The surface this binder covers is a mostly helical patch of a bacterial enzyme, 5-carboxymethyl-2-hydroxymuconate isomerase. A leucine and an alanine offer nonpolar footing among histidines, glutamines and charged side chains, and a 69-residue minibinder lays two helices across them.

Target sequence: MPHFVVDCSAEILQHHSEEAIALQLHRVAAASDLFDIGDIKVRLNPYAKYLVGGKPEPFIHVFASIMQGRTIEQRAALSRAVVEKLVELFPHVPNIAMNVSEFEKATYCNRSMLQPPC

Starting binder: GLSDEEEYDLLFSRIDAVSREYGRLIAEAEARGDEEEAERLRAEFHGKEDALTRAADEALERIRRARRQ

Co-folded model of the target and the binder:
Amino acid sequence: MPHFVVDCSAEILQHHSEEAIALQLHRVAAASDLFDIGDIKVRLNPYAKYLVGGKPEPFIHVFASIMQGRTIEQRAALSRAVVEKLVELFPHVPNIAMNVSEFEKATYCNRSMLQPPC
Amino acid sequence: GLSDEEEYDLLFSRIDAVSREYGRLIAEAEARGDEEEAERLRAEFHGKEDALTRAADEALERIRRARRQ
């Protein structure tokens, strides 16, 4: 259920590979104890063209979407942990941030929910 | 021996250590203007990071496979 979508400037990939970044973020998300490890989804969108404040400054933004039911404190701790890891990996990137949005349970559907319980 | 979970955690500790060491070495080379050395160090780091990341991926796959059993 939880999705961690990393929009970033492609320049950051000079410092760490996409695979390494994805696994580092997977590990941070797993360590939060908010999710089943098998449900954590991480992916990167590296952009060749971008502007931050009108300039092509490097940036990283994580859009996280998780199931409703976690507290504000839990969501804030999650974003802090991910941003702390990204600052450690990319001390030269000034624009690093993350937001946490929630899925509504009533409108969420996945493949397993289409199978009736027996 | 180490469990697959312990091996996974150890591999990330090694990735972190390699990342810090190479970050220091690259910064030192850049500070003295030795771009040829900095580029060599980046290539060496990427090779080591990729190898450790692949090993971590393999450990994670064993963890997932064991949980399906």
């Amino acid at each position: 259920m939880p999705h961690f979508v990393v929009d970033c400037s492609a320049e950051i990939l000079q410092h760490h590979s996409e695979e390494a970044i994805a696994l580092q973020l997977h590990r941070v998300a797993a360590a939060s104890d908010l999710f089943d490890i098998g449900d954590i989804k991480v992916r990167l969108n590296p952009y060749a063209k971008y502007l931050v404040g009108g300039k092509p400054e490097p940036f990283i933004h994580v859009f996280a979407s998780i199931m409703q039911g976690r507290t504000i404190e839990q969501r804030a701790a999650l974003s802090r942990a991910v941003v702390e890891k990204l600052v450690e990996l990319f001390p030269h990137v000034p624009n690093i941030a993350m937001n946490v949005s929630e899925f509504e349970k009533a409108t969420y559907c996945n493949r397993s929910m289409l199978q009736p319980p027996c | 021996g180490l469990s697959d979970e312990e091996e996974y955690d150890l591999l990330f500790s090694r990735i972190d250590a390699v990342s810090r060491e190479y970050g220091r070495l690259i910064a030192e080379a850049e500070a003295r203007g030795d771009e040829e050395e900095a580029e060599r160090l980046r290539a060496e780091f990427h090779g080591k990071e990729d190898a450790l990341t692949r090993a971590a991926d393999e450990a994670l796959e064993r963890i997932r496979r064991a949980r399906r059993q």

All structures and binding effects described here are computed, not measured. Each variant is compared with the parent, meaning the best design so far.

Could F12M, in helix 1, cost the binder some of its grip?

Result: Yes, the predicted grip loosens. Binder Phe12 rests against target Leu23, Gln24 and Arg27. With methionine there, the complex cannot be placed reliably, so contacts cannot explain the loss. The parent stays.

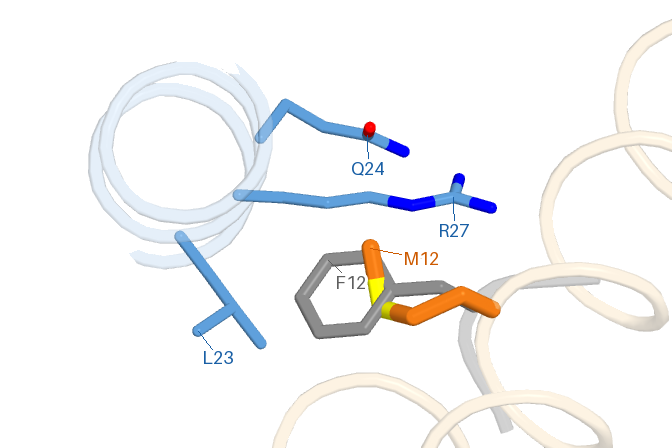
F12M beside target Leu23, Gln24 and Arg27, with the old side chain gray, the new one orange and target residues blue. These views use one predicted model apiece and draw its polar contacts as dashes; the discussion ignores those that don't recur across predictions.

Does E49H, in helix 2, improve recognition of the target?

Result: No, predicted recognition worsens. Binder Glu49 hydrogen-bonds to target His16 and the Ser17 backbone, and lies against His16 and Ala20. Histidine may be unable to replace the carboxylate's bonds, though this variant's pose is uncertain.

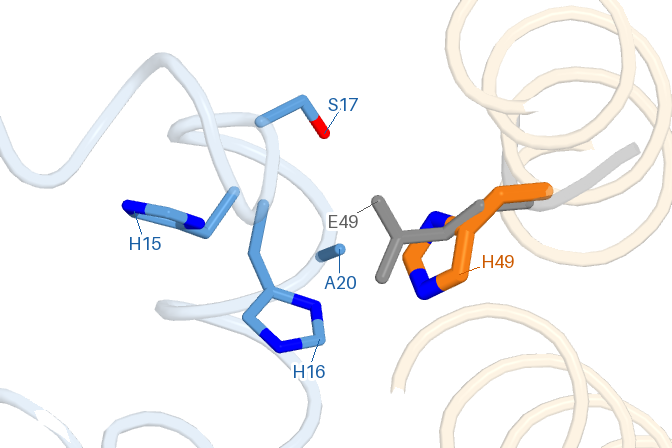
E49H laid onto the parent's pose, with target His15, His16, Ser17 and Ala20.

Would D57L, in helix 2, hurt the binder's grip?

Result: No, it is predicted to improve it greatly. Binder Asp57 only grazes target Leu23, whereas leucine packs against both Leu23 and Glu19. It probably helps by covering nonpolar surface and removing a negative charge near the target's glutamate. This variant becomes the parent.

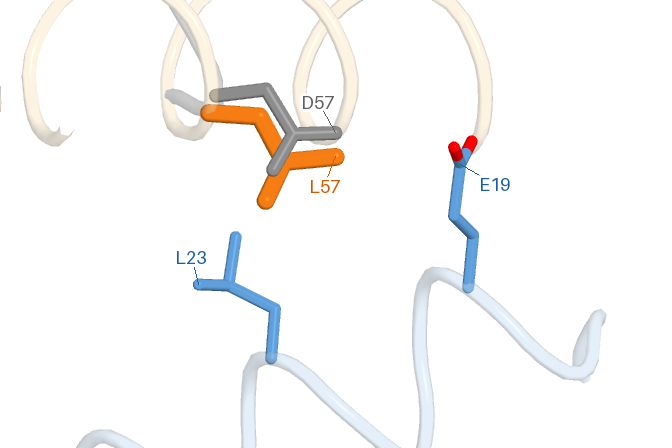
D57L with target Glu19 and Leu23.

How would you rate T53S with L57E, both in helix 2?

Result: Very harmful, by prediction. Binder Thr53 and Leu57 each sit against target Glu19 and Leu23. Serine merely brushes target Ala20 and Leu23, glutamate keeps only Leu23, and binder Asp50 now lies near the like-charged target Glu19. Thinner packing and repulsion could both contribute, but the two mutations cannot be judged separately.

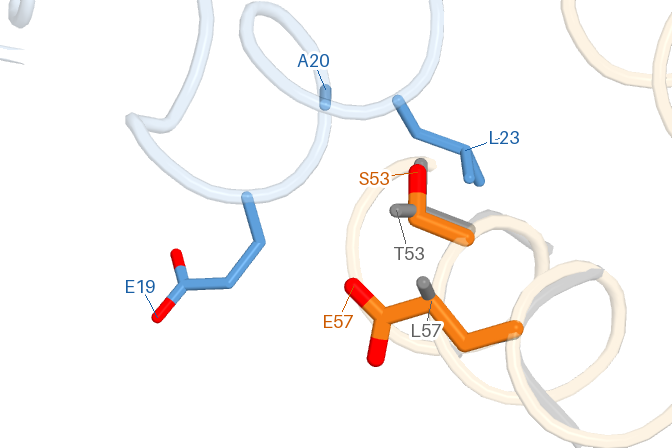
T53S and L57E with target Glu19, Ala20 and Leu23.

Does S19Q, in helix 1, gain or lose affinity relative to the parent?

Result: It gains predicted affinity. Binder Ser19 makes no lasting contact, while the longer glutamine reaches target His16. That reach plausibly extends the interface, and the mutation is carried forward.

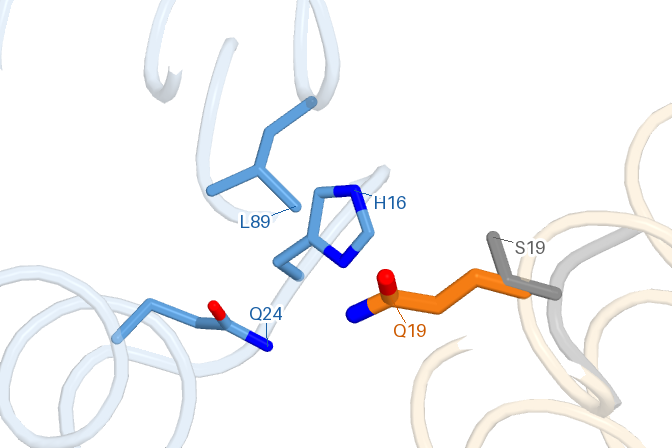
S19Q with target His16, Gln24 and Leu89.

What verdict would you give F12M on this new parent?

Result: Neutral; computed binding is flat. Methionine keeps phenylalanine's contacts with target Leu23 and Arg27 but drops Gln24. Binder Tyr8 picks up target Leu23, and binder Asp16 bonds to target Gln24 and Lys85. Meanwhile binder Asp50 and Thr53 release target Ser17 and Leu23, respectively, so gains and losses may cancel. Notice that the same mutation fares differently in different parents. It is not adopted here.

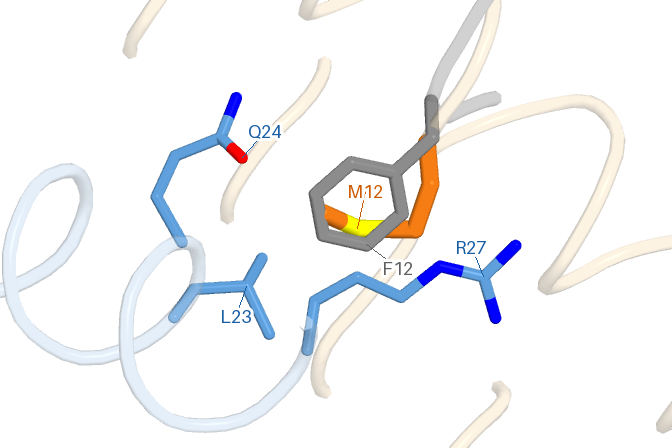
F12M with target Leu23, Gln24 and Arg27.

Could F12V cost the binder some of its grip?

Result: No, the modelled grip stays about as before. Of phenylalanine's three target partners, valine retains only Arg27. Neighbours appear to compensate: binder Tyr8 covers target Leu23, and binder Asp16 takes over from Asp9 in pairing with target Arg27. An aromatic ring seems dispensable here, and the parent is unchanged.

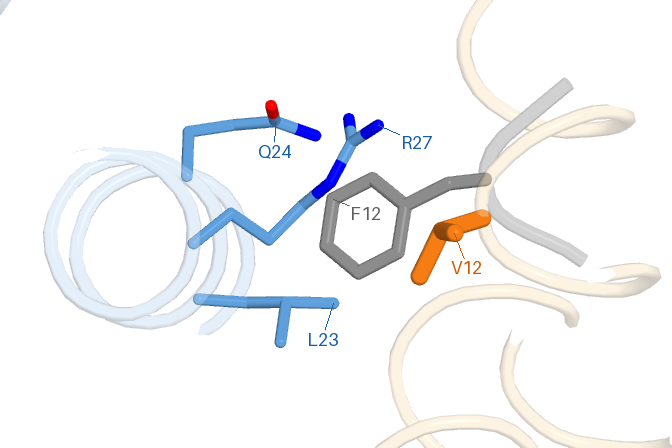
F12V with target Leu23, Gln24 and Arg27.

Does E49W with R64E, both in helix 2, improve recognition?

Result: No, computed recognition worsens. The binder adopts a different pose. Its residue 49 leaves target His16 and Ala20 for His26, Arg27, Ala30 and Ile37, while its residue 64 leaves target Gly38 to hydrogen-bond with Ser17. Losing Glu49 is a plausible cause, consistent with E49H, but the charge reversal at 64 may also matter.

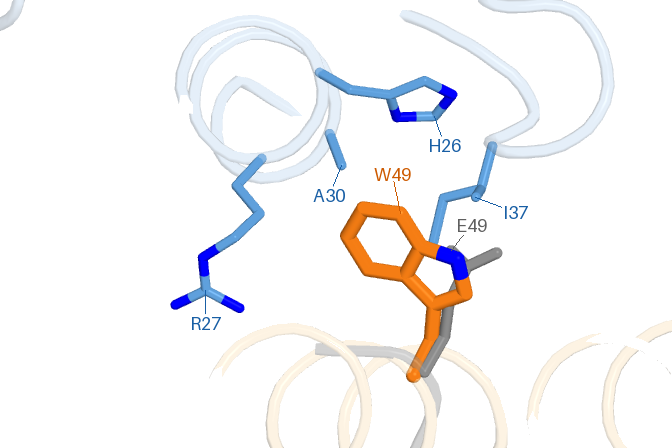
E49W with target His26, Arg27, Ala30 and Ile37, the old binder laid onto the new pose.

Would F45V, in helix 2, hurt the binder's grip?

Result: Yes, it is expected to weaken binding sharply. Binder Phe45 lies against target His16, whereas valine only skims His15. A short, branched side chain probably cannot supply the broad face that suits a histidine ring. New bonds from binder Asp16 and Gln19 to target Gln24, and from Asp16 to target Lys85, do not make up the loss.

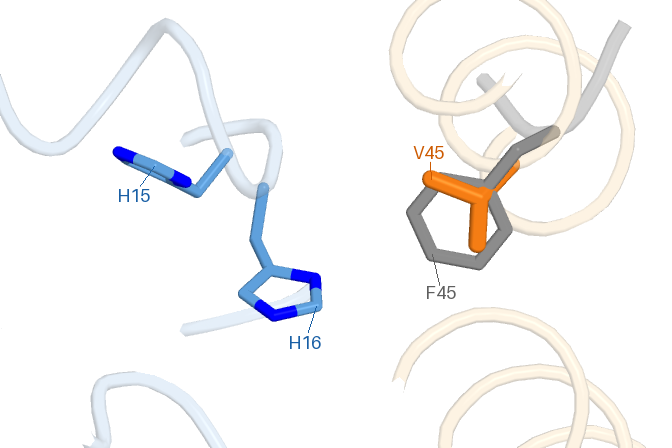
F45V with target His15 and His16.

How would you rate F12M with I15L, both in helix 1?

Result: Beneficial, by prediction. Binder Met12 again keeps target Leu23 and Arg27 and gives up Gln24, but binder Leu15 now settles against that glutamine, which Ile15 hardly reaches. Binder Gln19 also gains a hydrogen bond to it, and the shifts at binder Asp16, Asp50 and Thr53 match those of F12M alone. Since that single mutation is neutral on this parent, Leu15 likely supplies the gain, at least alongside methionine. Both are carried forward.

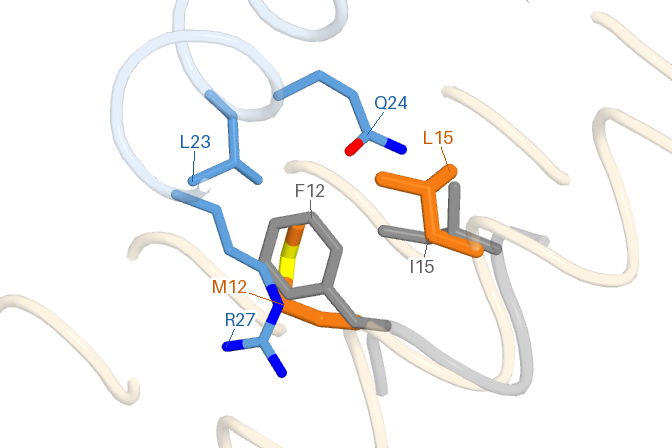
F12M and I15L with target Leu23, Gln24 and Arg27.

Does D16Q, in helix 1, gain or lose affinity?

Result: It loses a great deal of predicted affinity. Binder Asp16 hydrogen-bonds to target Gln24 and forms a salt bridge with Lys85. Glutamine, longer and uncharged, makes only glancing contact with these and target Glu88. Binder Glu49 also loses its bond to the target's Ser17 backbone. Both charge and length may matter at position 16.

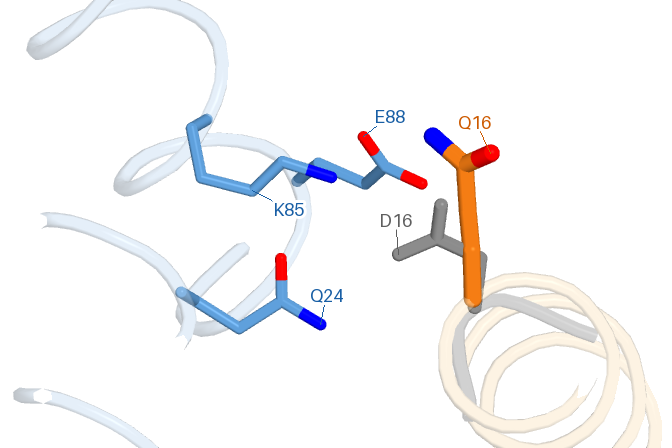
D16Q with target Gln24, Lys85 and Glu88.

What verdict would you give H46E, in helix 2?

Result: Neutral; predicted binding is flat. Binder His46 hydrogen-bonds to the backbone of target Gln14 and leans on His15, while glutamate finds no steady partner. Those contacts apparently add little, and the parent stays.

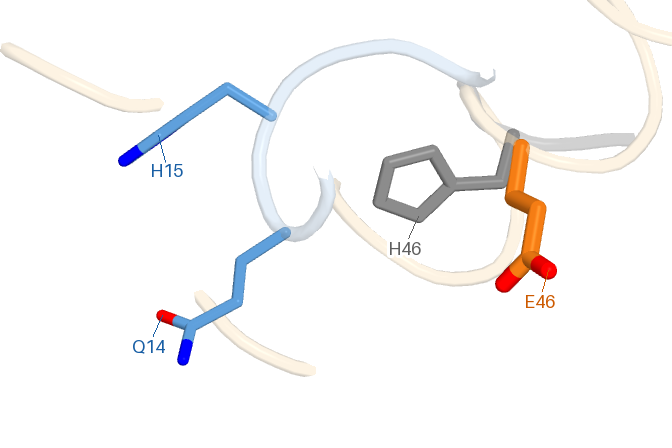
H46E with target Gln14 and His15.

Could D16W in helix 1, with I63D in helix 2, cost the binder some grip?

Result: Yes, the predicted grip loosens greatly. Tryptophan cannot reproduce the salt bridge from binder Asp16 to target Lys85. Binder Ile63 has no stable target contact, though aspartate there could destabilize the helix. No reliable pose emerges, so both explanations are conjecture.

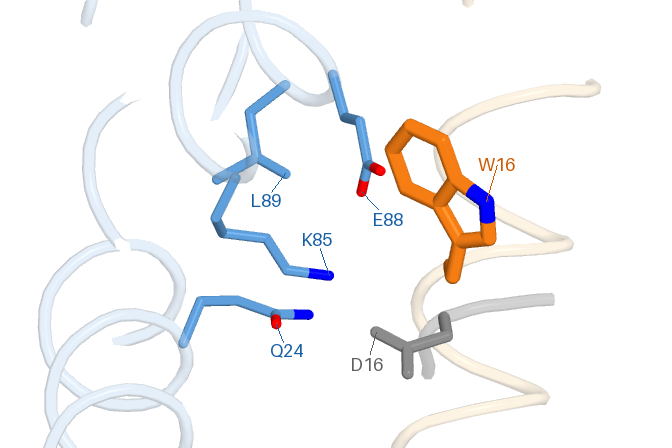
D16W with target Gln24, Lys85, Glu88 and Leu89.

Does D9E, in helix 1, improve recognition?

Result: No; modelled recognition is essentially unaffected. Either acid forms a salt bridge with target Arg27, whose flexible side chain can presumably accommodate both lengths. An added bridge from binder Asp16 to that arginine brings no clear benefit, and Asp9 is retained.

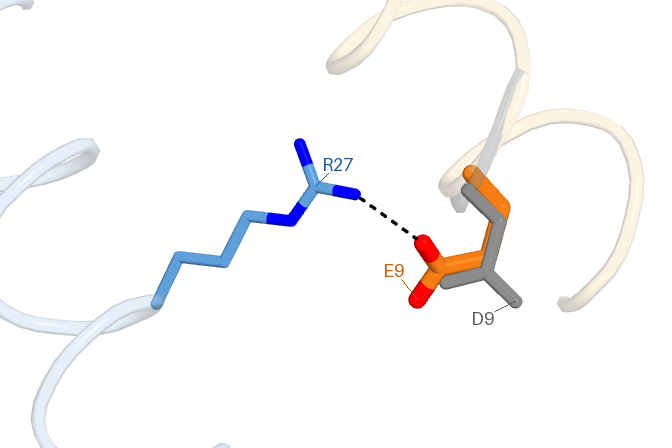
D9E with target Arg27.

Would Q19Y, in helix 1, hurt the binder's grip?

Result: Yes, it is predicted to weaken binding. In this parent, binder Gln19 touches target His16 and Leu89 and hydrogen-bonds to Gln24. Tyrosine lies against Gln24 and Leu89 but loses His16 and the hydrogen bond. Binder Asp16 trades target Gln24 and Lys85 for Arg27, and binder Arg20 loses its salt bridge to target Glu88. The bulky ring seems to disrupt this polar network.

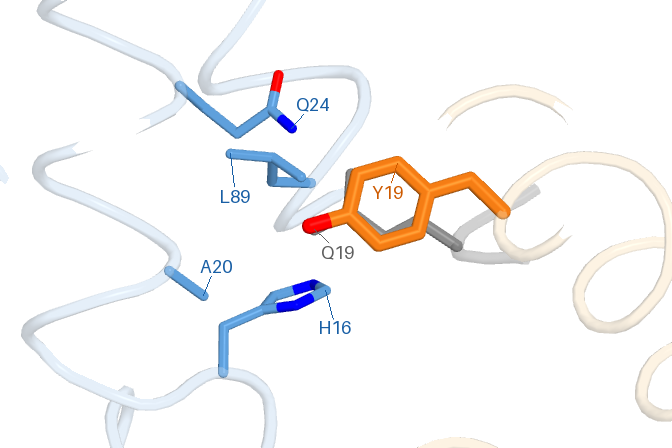
Q19Y with target His16, Ala20, Gln24 and Leu89.

How would you rate D50T, in helix 2?

Result: Most likely neutral, by prediction. Binder Asp50 only brushes target Ser17 in this parent, and threonine makes no persistent contact, so there seems little to lose. The parent stays.

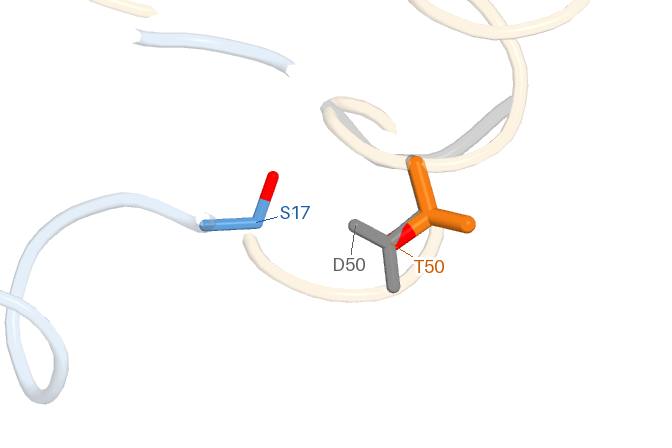
D50T with target Ser17.

Does M12L with D16E, both in helix 1, gain or lose affinity?

Result: Computed affinity falls steeply. Leucine keeps methionine's contacts with target Leu23 and Arg27. Glutamate keeps the bridge to target Lys85 and adds one to Arg27, but loses the hydrogen bond to Gln24. Binder Leu57 also comes off target Leu23, while binder Leu60 gains target Ile37. The longer acid may shift the fit, although neither mutation is tested alone. More salt bridges need not mean a better design.

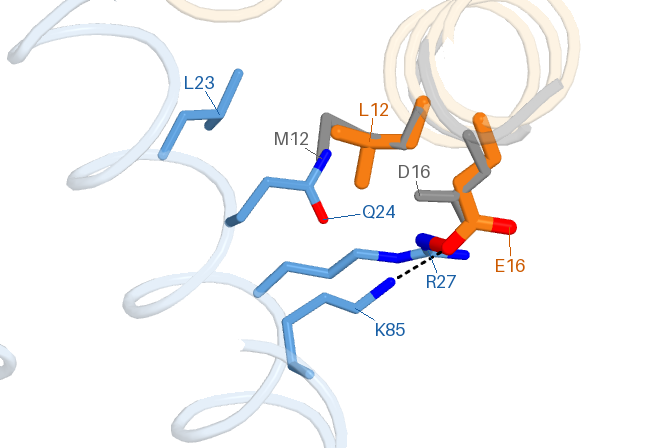
D16E and M12L with target Leu23, Gln24, Arg27 and Lys85.

What verdict would you give R67K, near the end of helix 2?

Result: Neutral; predicted binding holds level. Binder Arg67 rests on target Ile37 and lysine does not maintain that contact, suggesting that this edge contributes little. The parent stays.

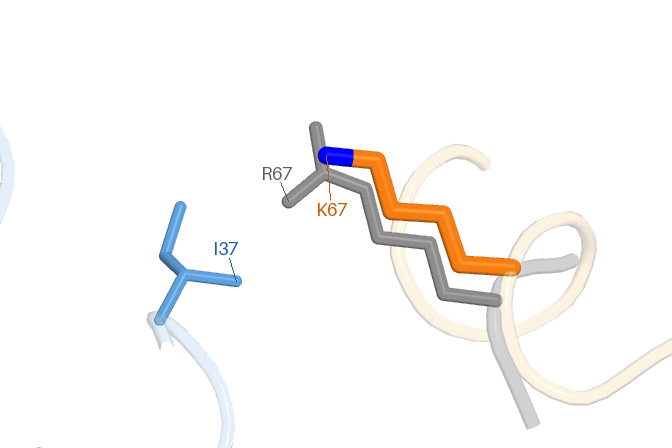
R67K with target Ile37.

The best design overall carries D57L, S19Q, F12M and I15L. It is predicted to bind far better than the starting binder, and its interface is modelled with confidence.

Final binder: GLSDEEEYDLLMSRLDAVQREYGRLIAEAEARGDEEEAERLRAEFHGKEDALTRAALEALERIRRARRQ

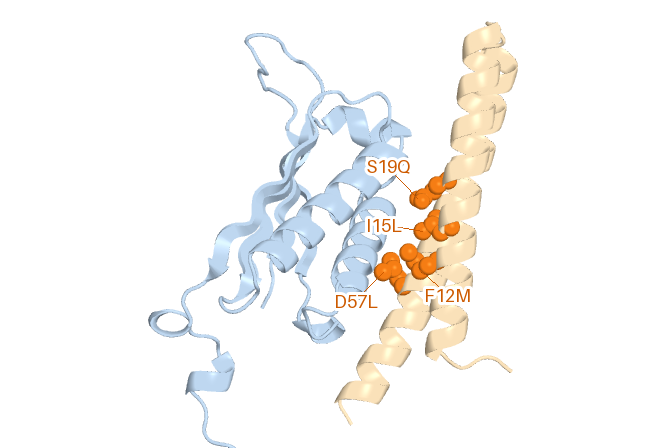
The final complex, with the target pale blue, the binder pale orange and side chains that differ from the start as orange spheres.

So what does this target want? On binder helix 2, the predictions favor phenylalanine at 45 against target His16, glutamate at 49 to bond with target His16 and the Ser17 backbone, and leucine at 57 over target Leu23. Binder Thr53 packs nearby, though its own contribution is not isolated. On helix 1, they favor surrounding target Gln24 with leucine at 15, glutamine at 19 and aspartate at 16, whose short acidic side chain also pairs with target Lys85.

Binder position 12 accepts several nonpolar side chains, depending on the parent, and positions 9, 46, 50 and 67 tolerate the replacements tried. The predictions argue against valine at 45, an acid at 57, tyrosine at 19 and an aromatic ring at 49, and every variant that replaces binder Asp16 is computed to bind far worse.